User: An isoleucine on one helix of this target, a RelE-family toxin from the Parcubacteria group, lies against phenylalanines of an 86-residue minibinder.

Target: MFMGYQYKTFFFGNVKEFINSLSLKDQEKVIGAATTLGNGEFRSVSVKQLKGELKELRVKRYRLIFFIHTNTICFIRIFIKKSQKTPKNEIELAEKIYKLYTNK

Starting binder: DNIIEVDLSYRGRKLRARLLIFSDDNFFVAFTKKALRELLRDPKATDEELGKVARELAEKVAKRFGLRIVRAFQYKNSFFFRMKNR

How should I read the comparisons between designs?

Expert: Every structure and binding effect here is predicted by computation, not measured. Each step makes one swap in the binder and is compared with the running best, initially the starting design.

User: Binder F73, on strand 4, rests against the target's E28. What does F73L do?

Expert: It is strongly disfavored by the calculation. No reliable pose emerges, so the leucine's contacts are unknown. The flat ring may cover the stem of E28 in a way that a smaller, branched side chain cannot.

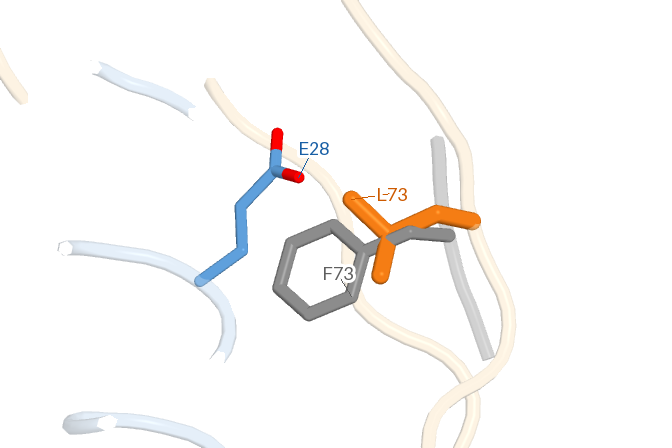
F73L beside target E28, with the old side chain gray, the new one orange and target residues blue. In every panel, a dashed line is a polar contact in that particular model; a bond that most other predictions lack is treated as absent in the text.

User: Binder A30, on strand 3, has a backbone hydrogen bond with target Y5. How does A30S fare?

Expert: It is predicted to be beneficial and becomes the running best. The serine only grazes target T35, and the bond to Y5 is no longer seen. A small hydroxyl may suit a threonine neighbor, but the contacts do not really explain the result.

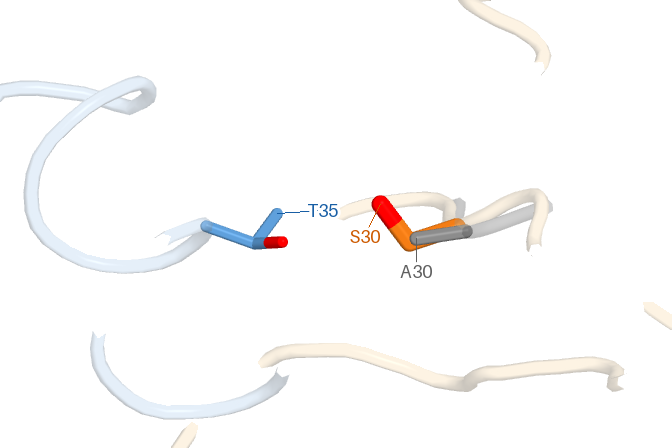
A30S with target T35.

User: On strand 2, binder F22 lies against target F11, K16, I19 and I31, and its backbone bonds to N20. What about F22M?

Expert: The design is predicted to bind more tightly, so M22 is carried forward with S30. Methionine keeps the same partners, while binder L20 now meets target F11 and binder L15 meets target M3. A nonpolar side chain less bulky than the ring probably lets the strand settle better against this largely hydrophobic patch.

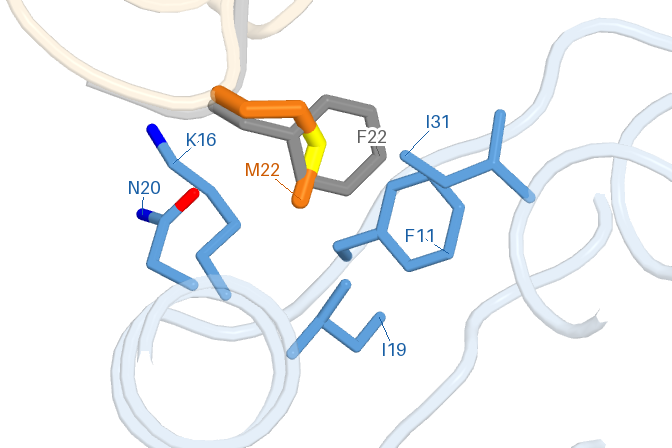
F22M among target F11, K16, I19, N20 and I31.

User: Binder K60, on helix 2, has no lasting contact with the target. Does K60Q matter?

Expert: It is predicted to be neutral, and K60 stays. The glutamine makes no lasting contact either, which likely explains the result. Binder L15 loses target M3, at no apparent cost.

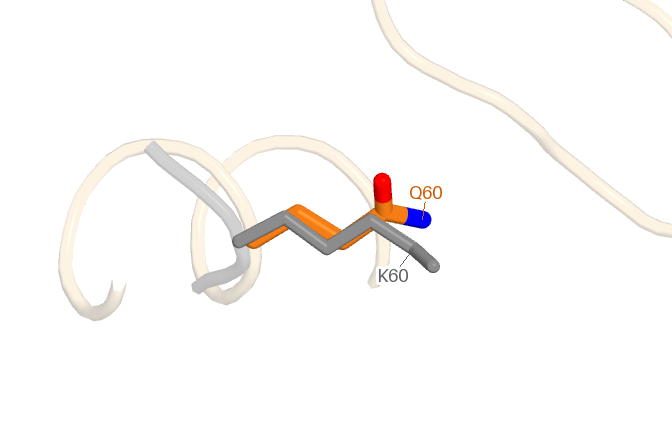
K60Q, with no target residue near enough to draw.

User: Binder E38, on helix 1, leans on target M3. What happens with E38K?

Expert: The calculation sees no real difference, so the swap is not kept. The lysine finds no steady partner, binder L15 and A35 lose M3, and binder R18 stops resting on target Y5. These contacts near the target's N-terminus seem to count for little.

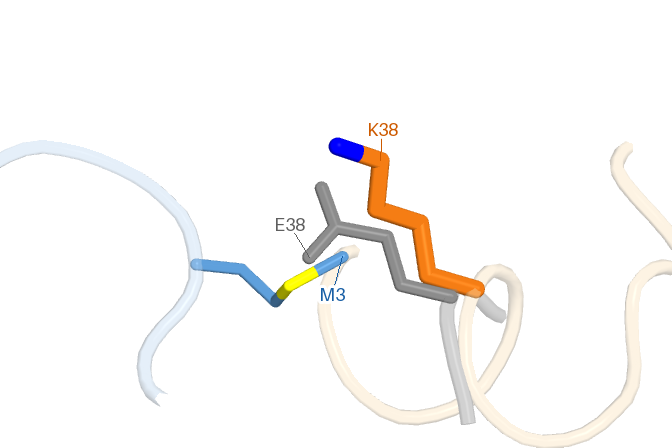
E38K near target M3.

User: Binder K14, on strand 2, just brushes target M1 and M3. And K14I?

Expert: Again there is no predicted gain or loss, and K14 remains. Isoleucine settles against M1, but binder L15 loses target M3 and binder N2 no longer lies against target F11. A nonpolar contact with a terminal, probably mobile residue may be worth little.

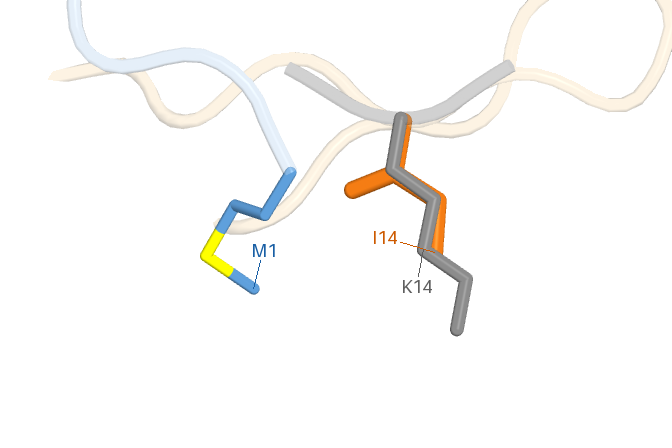
K14I next to target M1.

User: Binder F28, on strand 3, sits against target I31. What does F28E bring?

Expert: A large predicted loss. The glutamate hardly reaches I31, binder N26 loses its hydrogen bond to target Q27, and the N2 and L15 contacts slip as in the previous step. The likely cause is that a charged group replaces the ring covering a hydrophobic side chain, and carboxylates are costly to take out of water.

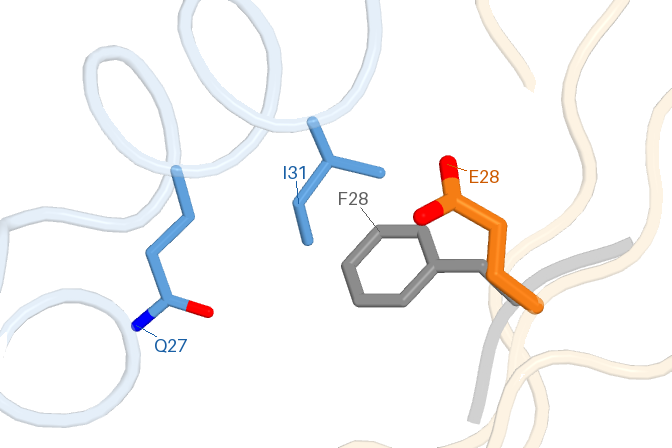
F28E with target Q27 and I31.

User: Binder R18, on strand 2, lies along target Y5 and K8 and hydrogen-bonds to the backbone of Y7. How about R18Q?

Expert: This design is more likely to bind, by the model, and Q18 joins S30 and M22 in the running best. Glutamine keeps Y5 and Y7 and adds a hydrogen bond to the backbone of target T9. Binder N2 also bonds to that backbone, I3 meets target K8, and E5 rests on target Y5, although binder N2, L15 and R16 lose contact with target F11, M3 and F2, respectively.

An amide can both donate and accept hydrogen bonds, which plausibly suits this stretch of backbone. Removing a positive charge beside K8 may help too.

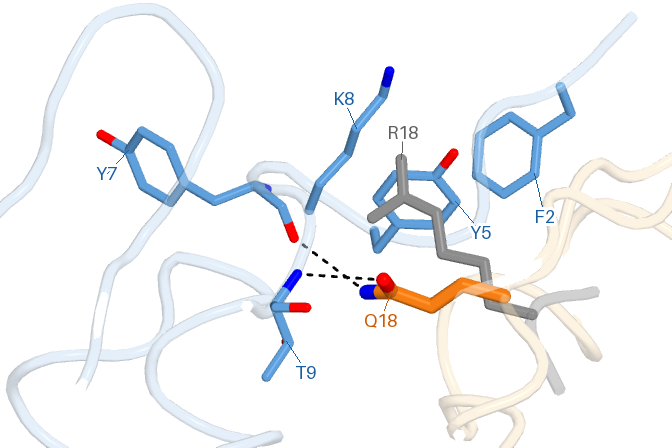
R18Q with target F2, Y5, Y7, K8 and T9.

User: Binder D1, at the start of the chain, skims target F10. What about D1T?

Expert: The predicted effect is neutral, so D1 stays. Threonine skims target K16 instead, and binder N2 trades its bond to target T9 for contact with F11. This position seems too peripheral to matter much.

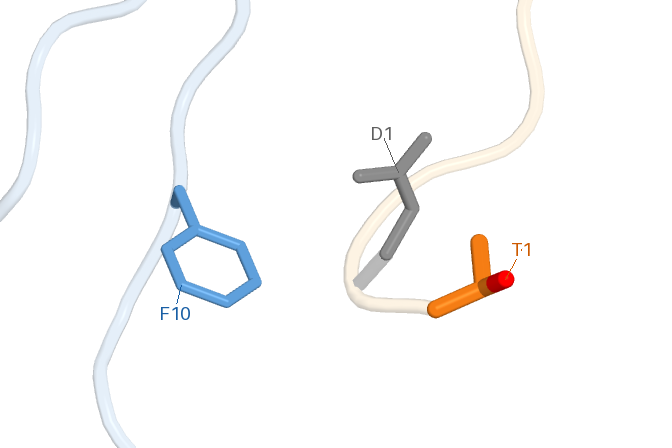
D1T near target F10.

User: Binder K76, in a loop, makes only glancing contact with target T36 and S44. What does K76S do?

Expert: The design is predicted to bind far more weakly, and K76 is retained. The pose shifts: the serine hydrogen-bonds to target E28, binder F80 meets target E28 and I31, and binder Q18 reaches target K8. Meanwhile binder Y75 leaves target K29, G32 and A33. Unseating that tyrosine probably outweighs the new contacts, though the lysine's own light contacts do not explain the shift.

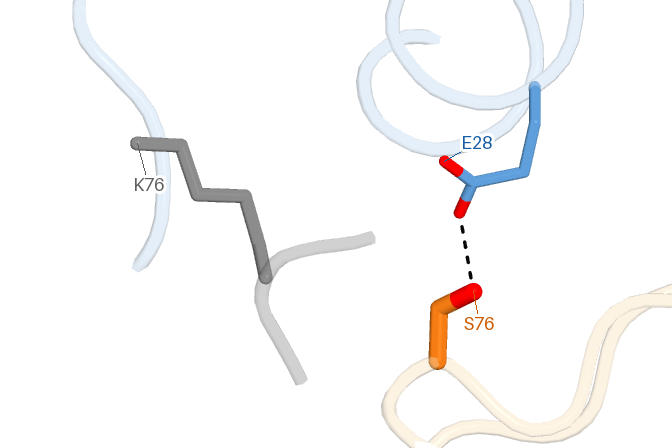
K76S and target E28, with the old binder laid onto the new pose.

User: On strand 1, binder E5 rests on target Y5, hydrogen-bonds to it and forms a salt bridge with K8. How does E5V compare?

Expert: The calculation rates it about the same, and E5 stays. Valine only brushes Y5 and K8, while binder Q18 picks up K8 and binder R16 meets target M1. Water may compete with the glutamate's polar bonds, leaving them little net value.

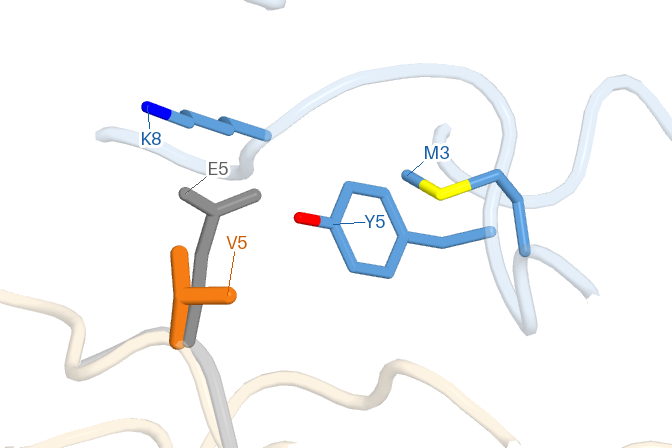
E5V with target M3, Y5 and K8.

User: Binder M22 touches target F11, K16, I19 and I31, with a backbone bond to N20. What about M22I?

Expert: It is predicted to be neutral, so methionine remains. Isoleucine contacts F11, N20 and I31, and binder I21 loses its backbone bond to K16. Binder F80 gains I31, and N2 again exchanges target T9 for F11. Another medium-sized nonpolar side chain apparently serves about as well.

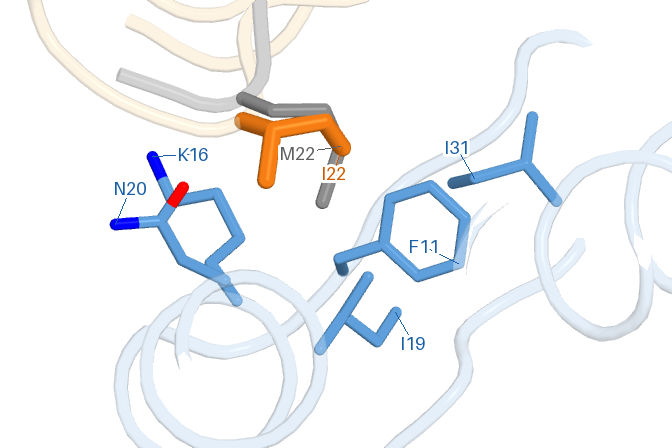
M22I among target F11, K16, I19, N20 and I31.

User: In the running best, binder E38 now lies against target F2. What does E38I do?

Expert: The prediction hardly moves, and the swap is dropped. Isoleucine also lies against F2, and binder R16 meets target M1. With glutamate, lysine and isoleucine all tolerated, this position seems to have little chemical preference.

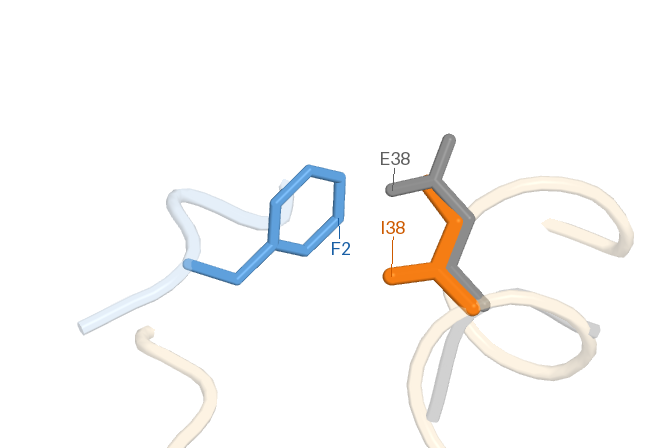
E38I beside target F2.

User: Binder L15, on strand 2, also touches target F2. And L15F?

Expert: It is neither favored nor disfavored, so L15 stays. The ring keeps the F2 contact and binder L39 joins it. Extra nonpolar contact with the target's tail again seems to add little.

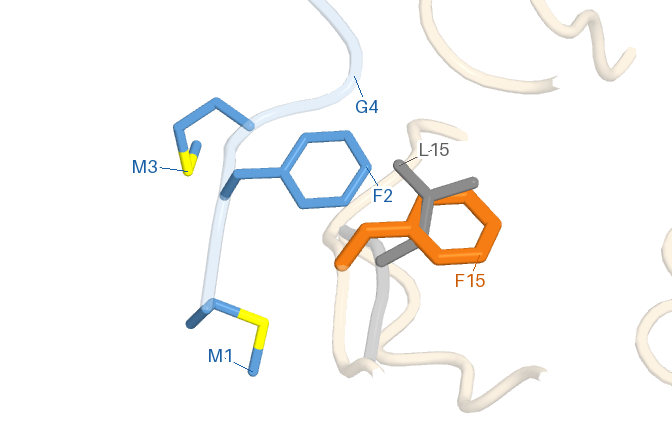
L15F with target M1, F2, M3 and G4.

User: Back at binder M22, against target F11, K16, I19 and I31, how does M22L fare?

Expert: It comes out level in the calculation, and M22 is kept. Leucine holds I19, I31 and the backbone bond to N20, but not F11 or K16, and binder I21 loses its bond to K16. Binder N2 gains F11 and F80 gains I31, which may compensate.

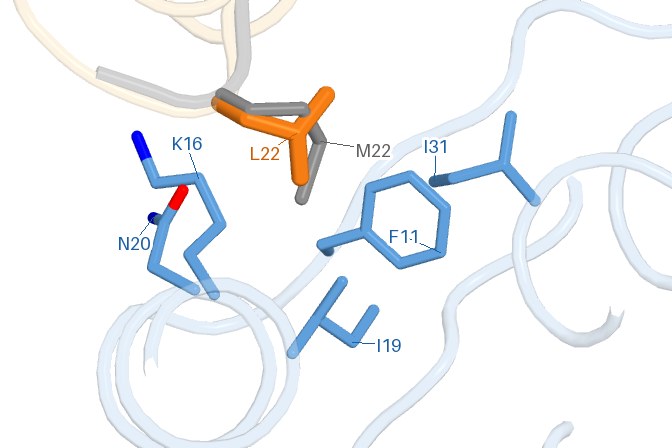
M22L among target F11, K16, I19, N20 and I31.

User: What about M22E, replacing the methionine in that same patch?

Expert: It is predicted to be strongly deleterious. Glutamate touches target I19 and N20 and bonds to the N20 backbone, but gives up F11, K16 and I31. Binder L20 reaches I31, while binder N26 loses its bond to N20. Since isoleucine and leucine are tolerated, the trouble is probably charge in a hydrophobic patch.

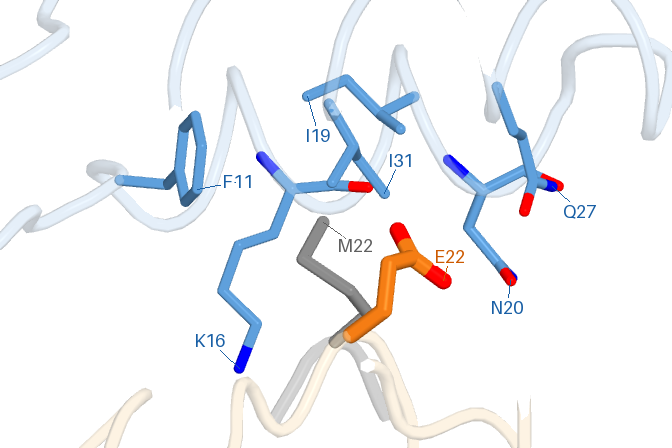
M22E with target F11, K16, I19, N20, Q27 and I31.

User: Which design leads overall?

Expert: The one carrying R18Q/F22M/A30S. It is predicted to bind far more tightly than the start, and its modelled interface is confident.

Final binder: DNIIEVDLSYRGRKLRAQLLIMSDDNFFVSFTKKALRELLRDPKATDEELGKVARELAEKVAKRFGLRIVRAFQYKNSFFFRMKNR

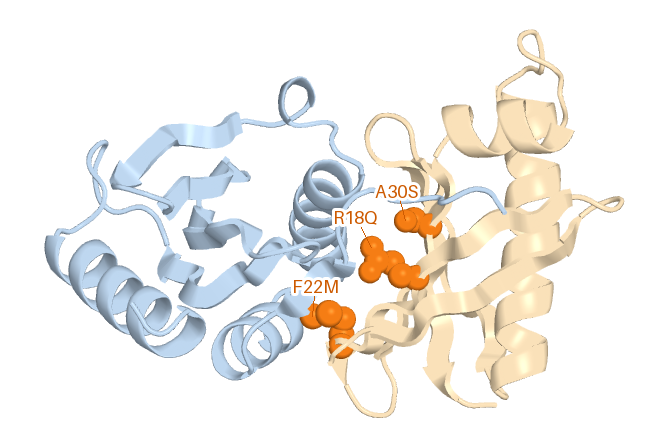
The final complex, with the target pale blue, the binder pale orange and the changed side chains as orange spheres.

User: So what does this target want from a binder?

Expert: The predictions favor nonpolar cover for target F11, I19 and I31, with methionine, isoleucine or leucine at binder position 22 and phenylalanine retained at 28. They favor keeping binder F73 against target E28, and K76 next to Y75, which lies on target K29, G32 and A33, though Y75 itself is never varied. Glutamine is preferred to arginine at binder 18, facing the backbone of target Y7 and T9, and serine to alanine at 30.

The swaps tried at binder 1, 5, 14, 15, 38 and 60 make little predicted difference. What the calculation most disfavors is glutamate at 22 or 28, leucine at 73 and serine at 76.